# Reading a binder interface on a DUF6916 family protein

The target is a DUF6916 family protein from Pseudooctadecabacter sp.; the sequence shown may be only one domain of it. Structures and binding effects alike are computed here, not measured, so however reasonable they look, they remain predictions.

Target sequence: MSVDLAKLTAHACKPLVGTAFTVRYGDADLRLVVDNIKVFEGSDIRDRHVVIDGVDAPARQAFALTLIGPQSPELPQGMYDLSHPTLGTNGLFLGCFGKDADGMLYEIVFN

The site lies mostly on strands. Phe93, Cys96 and Phe97 form its middle, with Met79 and Gln77 to one side. Charge surrounds them: Asp35, Asp100, Asp102 and Glu107 are acidic, while Lys38 and Arg48 are basic.

The binder is a 74-residue miniprotein. It meets the target with an N-terminal loop, helix 1, a connecting loop and helix 2.

Starting binder sequence: KDRGTPIQRALRDRIFPVLAKYGIQADEIGDPELFREYVDIMARIYDAIAAEDVAEAERLIGELDANLARVAAQ

Here is the predicted structure of the unmutated complex.
Amino acid sequence: MSVDLAKLTAHACKPLVGTAFTVRYGDADLRLVVDNIKVFEGSDIRDRHVVIDGVDAPARQAFALTLIGPQSPELPQGMYDLSHPTLGTNGLFLGCFGKDADGMLYEIVFN
Amino acid sequence: KDRGTPIQRALRDRIFPVLAKYGIQADEIGDPELFREYVDIMARIYDAIAAEDVAEAERLIGELDANLARVAAQ
């Protein structure tokens, strides 16, 4: 793992909008494009300052990335190894919650 | 700019307080049975959300809360 997901914040994810995670599906990689970030006010499990790598870190609010994938295939709900050029490869629960004209809608929650 | 139908969006909003309350990522669940239950409950929640099944989603969110409370007690 190249990024500690416990340190990741919604603010740090802002440049990721428009970039894509990839997930291996059969013989091909599927692209799941980051569409938006949703922050959950009052969900911060780190109300107190914490020390990360010897430095006080600000509190982190839980957030979710909404990802858009192709209309087909539809990925079943579950755990996937999702790869991103910035975040590396991480085992994450991918929650498909619908679809629209742009594609299948998924989210990843960071709590 | 949230995606999904109004019902889908409202149900997703109901999940996040439960997940945030415990602050537990899936890879932090060490008990294999509790992990398997977590993944199953989460999968069923999102299936219910996609289907706009409000009663089923709310019931399953309650099961998620109970599952995560057991994880946190370890």
């Amino acid at each position: 793992m190249s990024v500690d997901l416990a340190k990741l914040t919604a603010h740090a994810c802002k440049p990721l909008v428009g970039t894509a995670f990839t997930v291996r599906y059969g013989d091909a990689d599927l692209r799941l494009v980051v569409d938006n970030i949703k922050v959950f006010e009052g969900s911060d499990i780190r109300d107190r300052h914490v020390v990360i790598d010897g430095v006080d870190a600000p509190a982190r609010q839980a957030f979710a990335l909404t990802l858009i994938g192709p209309q087909s295939p539809e990925l079943p709900q579950g755990m996937y190894d999702l790869s991103h050029p910035t975040l590396g490869t991480n085992g994450l629960f991918l929650g498909c919650f619908g679809k629209d004209a742009d594609g299948m809608l998924y989210e990843i929650v960071f709590n | 700019k949230d995606r999904g139908t109004p019902i889908q969006r409202a149900l997703r909003d109901r999940i996040f307080p439960v997940l945030a309350k415990y602050g537990i990522q899936a890879d932090e669940i060490g008990d294999p049975e509790l992990f398997r239950e977590y993944v199953d409950i989460m999968a069923r929640i999102y299936d219910a959300i996609a289907a706009e099944d409000v009663a089923e989603a709310e019931r399953l969110i309650g099961e998620l809360d109970a599952n995560l409370a057991r994880v946190a007690a370890q």

Each candidate below alters the parent, meaning the best design so far. Try to guess each answer before reading on.

## The N-terminal loop and helix 2

What does G4I do, putting a bulky side chain into the binder's N-terminal loop?

Prediction: G4I is computed to be unfavorable, and the parent stays. Gly4 barely reaches the target's Phe97 and Leu105, whereas Ile4 rests against Phe97. Meanwhile, binder Asp2 loses its salt bridge with the target's Lys38. Losing that charge pair may cost more than the new greasy contact returns.

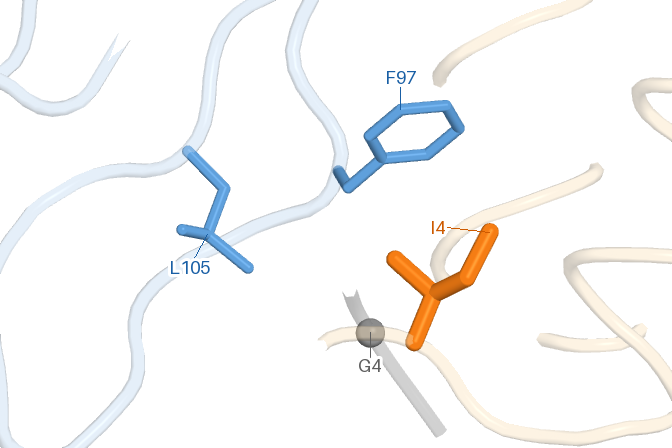
Close-up of G4I with the target's Phe97 and Leu105; the old side chain is gray, the new one orange and the target's residues blue. These views use one predicted model apiece and draw its polar contacts as dashes; the text counts only contacts that most of the models share.

What if R9Y on helix 1 is joined by Y46R on helix 2?

Prediction: Together these changes are computed to be strongly unfavorable, so the parent is kept. Binder Tyr46 touches the target's Gln77, Phe93, Gly95, Cys96, Phe97 and Glu107, and hydrogen-bonds to Glu107. The model places neither new side chain with confidence. Loss of the aromatic ring from a largely nonpolar patch is a likely factor, though the pair cannot be separated.

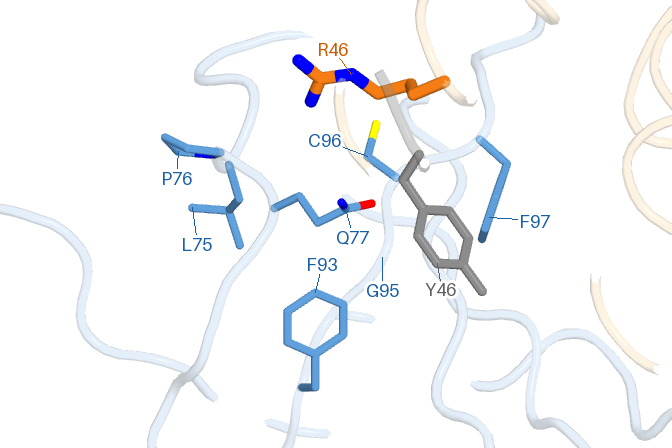
Close-up of Y46R with the target's Leu75, Pro76, Gln77, Phe93, Gly95, Cys96 and Phe97.

Can helix 2 take A43R together with Y46F, which removes only a hydroxyl from the tyrosine?

Prediction: The pair is computed to be unfavorable, and the parent is unchanged. Arg43 keeps Ala43's contact with the target's Gln77 and adds Phe93. Phe46 keeps most of the tyrosine's contacts but loses Glu107, including the hydrogen bond. That lost polar contact may contribute, but so may the arginine.

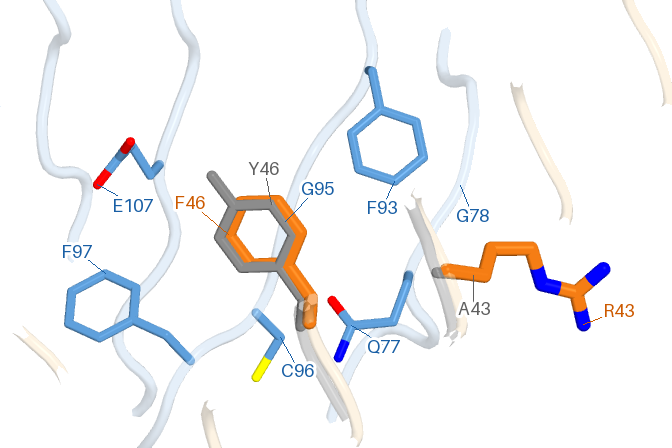
Close-up of Y46F and A43R with the target's Gln77, Gly78, Phe93, Gly95, Cys96, Phe97 and Glu107.

And if Y46F comes instead with K1R, at the very start of the chain?

Prediction: This candidate is computed to be neutral, and the parent stays. Arg1, like Lys1, only grazes the target's Asp35 and Asn36. Phe46 again loses the hydrogen bond to Glu107 but still lies against Gln77, Phe93, Gly95, Phe97 and Glu107. The ring may therefore matter more than the hydroxyl, and A43R becomes a suspect in the previous candidate, though not a proven one.

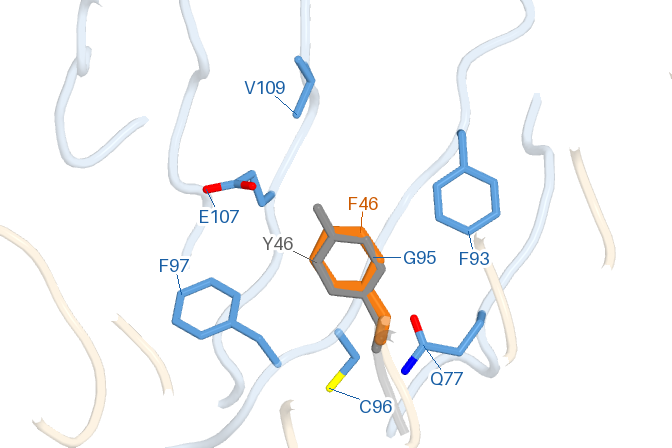
Close-up of Y46F with the target's Gln77, Phe93, Gly95, Cys96, Phe97, Glu107 and Val109.

## The middle of helix 1 and the face of helix 2

What does F16H do, swapping a greasy ring on helix 1 for a polar one?

Prediction: F16H is computed to be favorable and becomes the new parent. Phe16 sits against the target's Phe40, Ala64, Glu107 and Val109. His16 gives up Ala64 and Val109, keeps Phe40 and Glu107, and adds contact with Lys38 and a hydrogen bond to Glu107. A polar ring probably suits the acidic neighbor better than a purely greasy one.

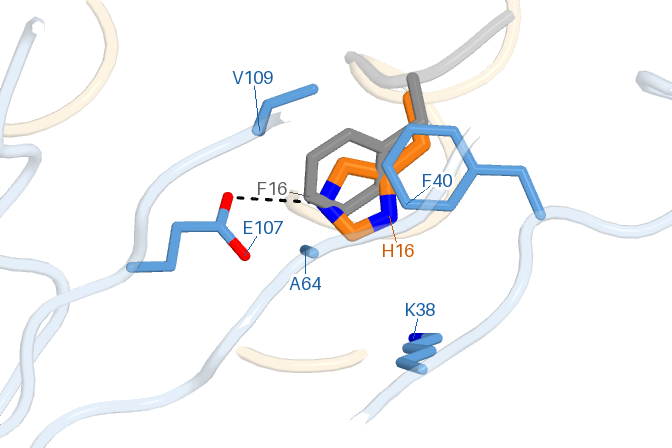
Close-up of F16H with the target's Lys38, Phe40, Ala64, Glu107 and Val109.

With His16 in place, what follows from K21R on helix 1 plus Y46A on helix 2?

Prediction: Expect a large loss, since the two changes are computed to be strongly unfavorable; the parent stands. Arg21 gains contact with the target's Asp47. Ala46, however, only grazes Gln77, Cys96 and Phe97, and the hydrogen bond to Glu107 is gone. Removing so much side chain probably leaves the center poorly filled, although K21R is also present.

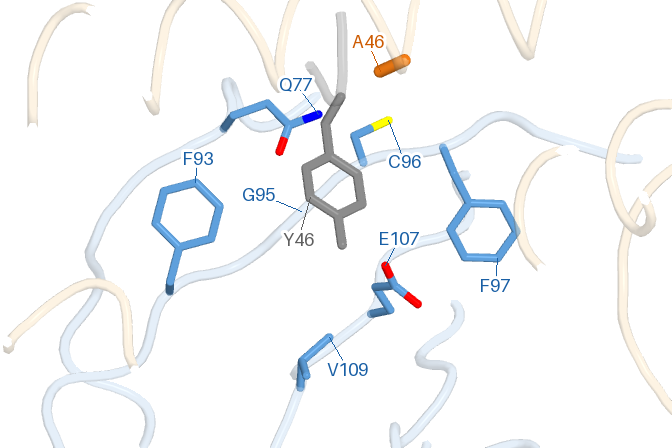
Close-up of Y46A with the target's Gln77, Phe93, Gly95, Cys96, Phe97, Glu107 and Val109.

What if two greasy side chains on helix 2 are trimmed, by F35L and V39A?

Prediction: Trimming both is computed to be unfavorable, and the parent is retained. Phe35 and Val39 both lie against the target's Met79. Leu35 has no lasting contact, and Ala39 merely brushes Phe93. Reduced nonpolar contact is the likely reason, without showing which change matters more.

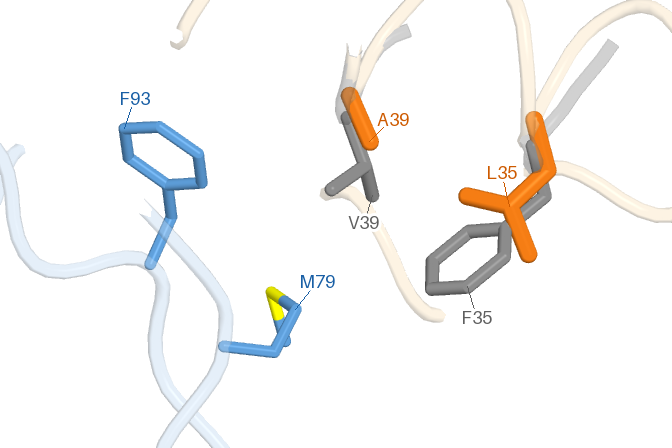
Close-up of V39A and F35L with the target's Met79 and Phe93.

Does A50G, further along helix 2, make a difference?

Prediction: A50G is computed to be neutral, so the parent does not change. Ala50 touches the target's Phe97, and Gly50 scarcely does. A methyl group is a small thing to lose, which may be why little changes.

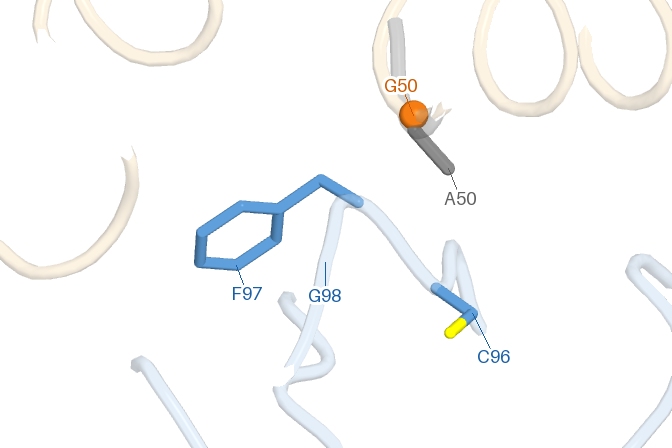
Close-up of A50G with the target's Cys96, Phe97 and Gly98.

## The chain start, Arg12 and the connecting loop

What do K1S at the chain start and D27N in the connecting loop do together?

Prediction: The pair is computed to be favorable, and both changes carry forward into the new parent. Lys1 only grazes the target's Asp35 and Asn36, and Ser1 only Asn36. Asp27 has no lasting contact, while Asn27 brushes Leu5. Elsewhere, binder Arg12 gains a hydrogen bond to Thr66. These faint contacts do not explain the gain, and neither change can claim it.

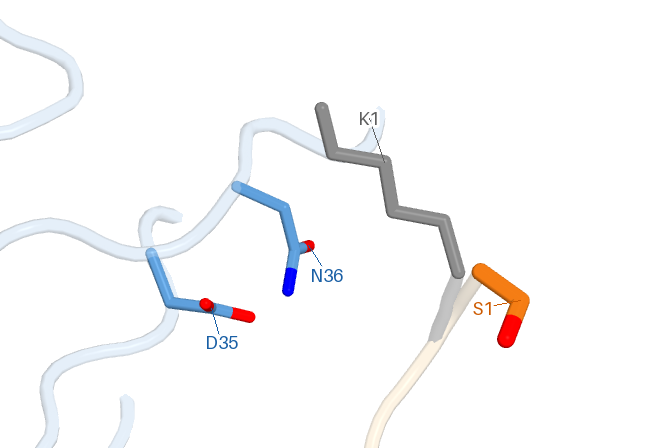
Close-up of K1S with the target's Asp35 and Asn36.

What happens with R12Y, a charged side chain on helix 1 replaced by an aromatic one?

Prediction: R12Y is computed to be strongly unfavorable, and the parent remains. Arg12 touches the target's Phe97 and Glu107, pairs its charge with Glu107 and hydrogen-bonds to Thr66. Tyr12 keeps only Phe97. A neutral ring cannot replace the salt bridge, the probable main loss.

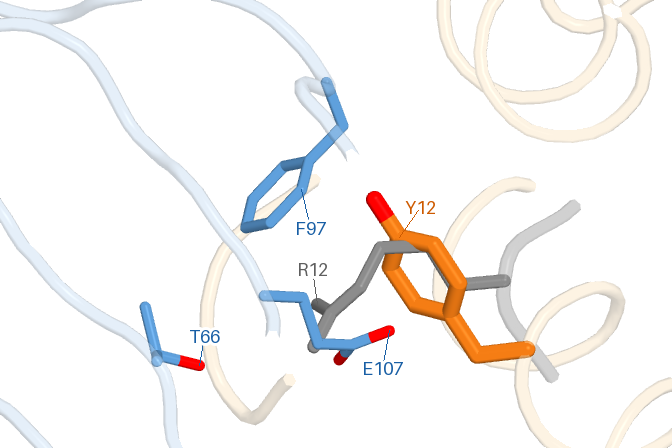
Close-up of R12Y with the target's Thr66, Phe97 and Glu107.

Next come E28T in the connecting loop and A50T on helix 2. Do they shift the balance?

Prediction: They are computed to be neutral together, and the parent stays. Glu28 forms a salt bridge with the target's Arg48; Thr28 has no lasting contact. Thr50 trades Ala50's contact with Phe97 for a hydrogen bond to the backbone of Cys96. That new polar contact may offset the lost charge pair.

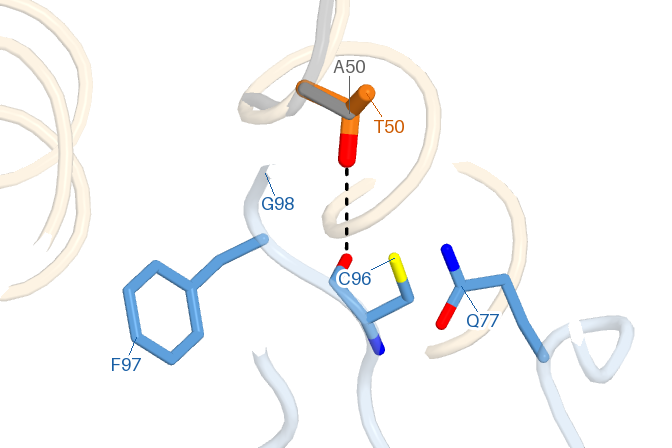
Close-up of A50T with the target's Gln77, Cys96, Phe97 and Gly98.

What about I24Y and E28Q, both in the connecting loop?

Prediction: No real shift appears, as the pair is computed to be neutral; the parent is kept. Ile24 hydrogen-bonds to the target's Asn111 through its own backbone. Tyr24 retains such bonding and adds contact with Val50. Gln28 loses the salt bridge with Arg48 but touches Ile52. The new contacts may simply balance the lost one.

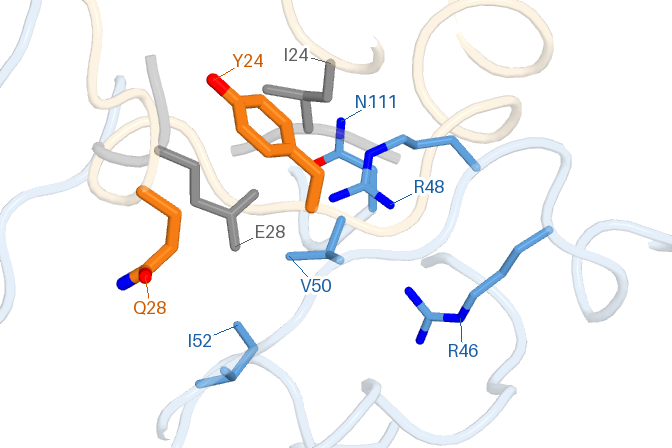
Close-up of I24Y and E28Q with the target's Arg46, Arg48, Val50, Ile52 and Asn111.

## The central tyrosine and the loops around it

How does the design respond to S1G at the chain start with Y46Q on helix 2?

Prediction: This pair is computed to be strongly unfavorable, leaving the parent in place. Gly1 gains a backbone hydrogen bond to the target's Asn36. Gln46 still touches Gln77, Cys96 and Phe97, but loses Phe93, Gly95 and Glu107, along with the hydrogen bond to Glu107. A polar chain without a ring is probably a poor substitute here, though S1G is not ruled out.

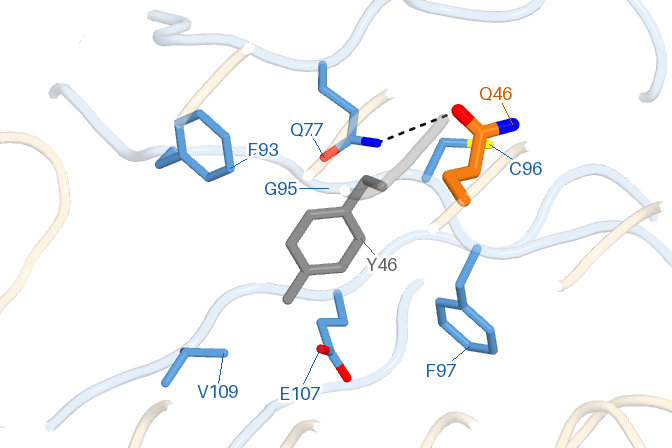
Close-up of Y46Q with the target's Gln77, Phe93, Gly95, Cys96, Phe97, Glu107 and Val109.

What if I24P in the connecting loop is combined with A43L on helix 2?

Prediction: The combination is computed to be neutral, and the parent persists. Pro24 loses Ile24's backbone hydrogen bond to the target's Asn111. Leu43 keeps contact with Gln77, adds Phe93 and gains a backbone hydrogen bond to Gln77. Added nonpolar contact at position 43 may compensate for the loss in the loop.

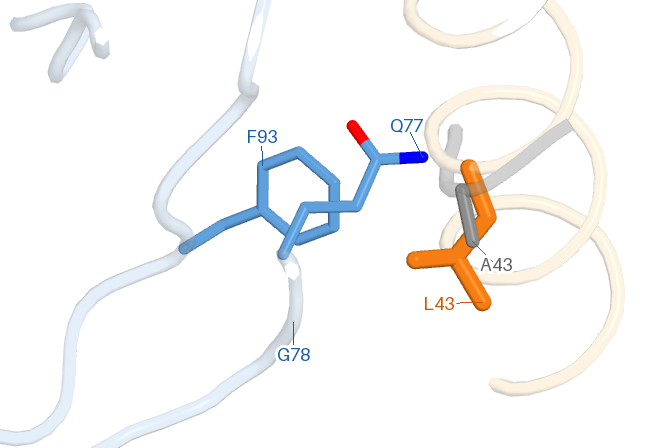
Close-up of A43L with the target's Gln77, Gly78 and Phe93.

What does S1V do on its own at the chain start?

Prediction: S1V is computed to be unfavorable, and the parent stays. Ser1 barely reaches the target's Asn36, while Val1 makes a backbone hydrogen bond to it. Binder Leu19 gains contacts with Asn111, and Arg12 loses its hydrogen bond to Thr66. These mixed shifts do not clearly explain the result.

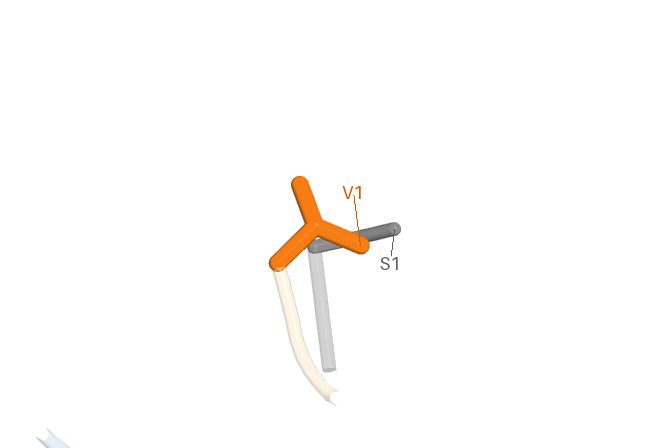
Close-up of S1V, with no target residue close enough to be drawn.

What do R12D on helix 1 and Y46N on helix 2 do together?

Prediction: The two are computed to be strongly unfavorable, and the parent is unchanged. Arg12's salt bridge with the target's Glu107 gives way to an aspartate near that same acid. Asn46 hydrogen-bonds to Gln77 and touches Cys96, but loses Phe93, Gly95, Phe97 and Glu107. Like charges repel, so R12D probably hurts, while the lost ring may add to the damage.

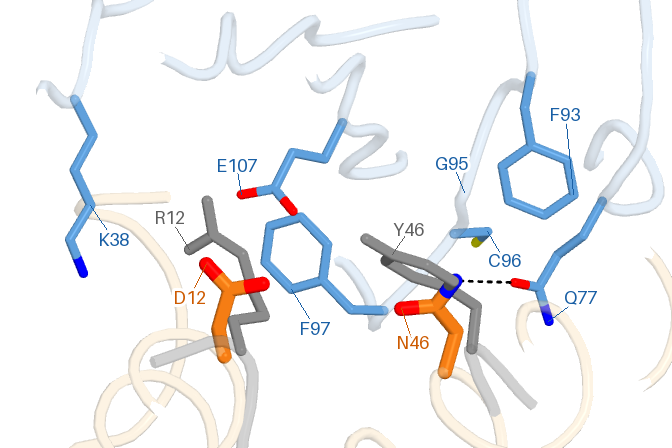
Close-up of Y46N and R12D with the target's Lys38, Gln77, Phe93, Gly95, Cys96, Phe97 and Glu107.

And E28K alone, reversing a charge in the connecting loop?

Prediction: E28K is computed to be neutral, so the parent stands. Glu28's salt bridge with the target's Arg48 disappears, and Lys28 only brushes Asp53. Binder Leu19 gains a backbone hydrogen bond to Asn111, while Arg12 loses the one to Thr66. The salt bridge at position 28 seems to add little.

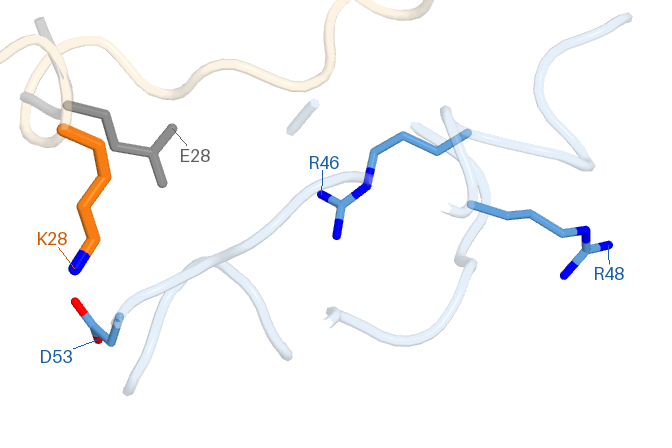
Close-up of E28K with the target's Arg46, Arg48 and Asp53.

## The final design

The overall best is the parent carrying F16H, K1S and D27N. Against the starting design, it is computed to be strongly favorable.

Final binder sequence: SDRGTPIQRALRDRIHPVLAKYGIQANEIGDPELFREYVDIMARIYDAIAAEDVAEAERLIGELDANLARVAAQ

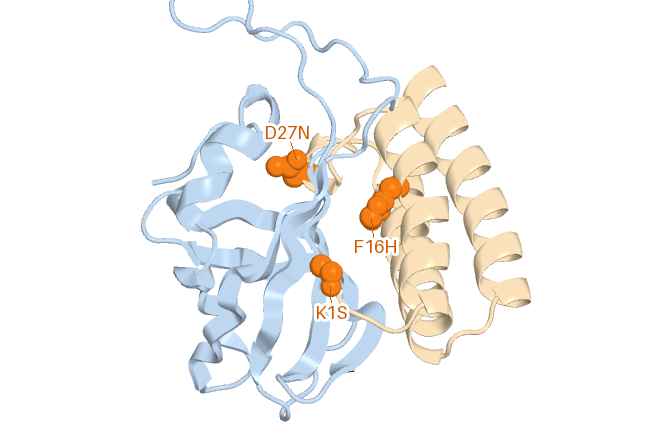
The whole final complex, target pale blue and binder pale orange, with the side chains that differ from the start as orange spheres.

## What this target wants from a binder

The predictions favor a large aromatic side chain at position 46, over the target's Phe93, Cys96 and Phe97. Arginine, alanine, glutamine and asparagine there all accompany large predicted losses, while phenylalanine is neutral in one pairing and unfavorable in another. Every change at 46 came with a partner, so this lesson is strong but not isolated.

Near the target's Glu107, the predictions favor arginine at position 12 and histidine at 16. Tyrosine at 12 fails alone in the model, and aspartate fares badly in its pairing, so avoid losing or reversing that positive charge. At Met79, they favor keeping the greasy pair Phe35 and Val39, at least against trimming both.

Small residues look best at the N-terminal loop: glycine at 4 beats isoleucine, and serine at 1 beats valine. Serine's gain over lysine came alongside D27N, so its own share is unknown.

Positions 28 and 50 appear tolerant, as does 24 in its pairings. At 43, leucine appears acceptable and arginine doubtful, both judged only in pairs. Effort is better spent on the center and its charged rim than on these positions.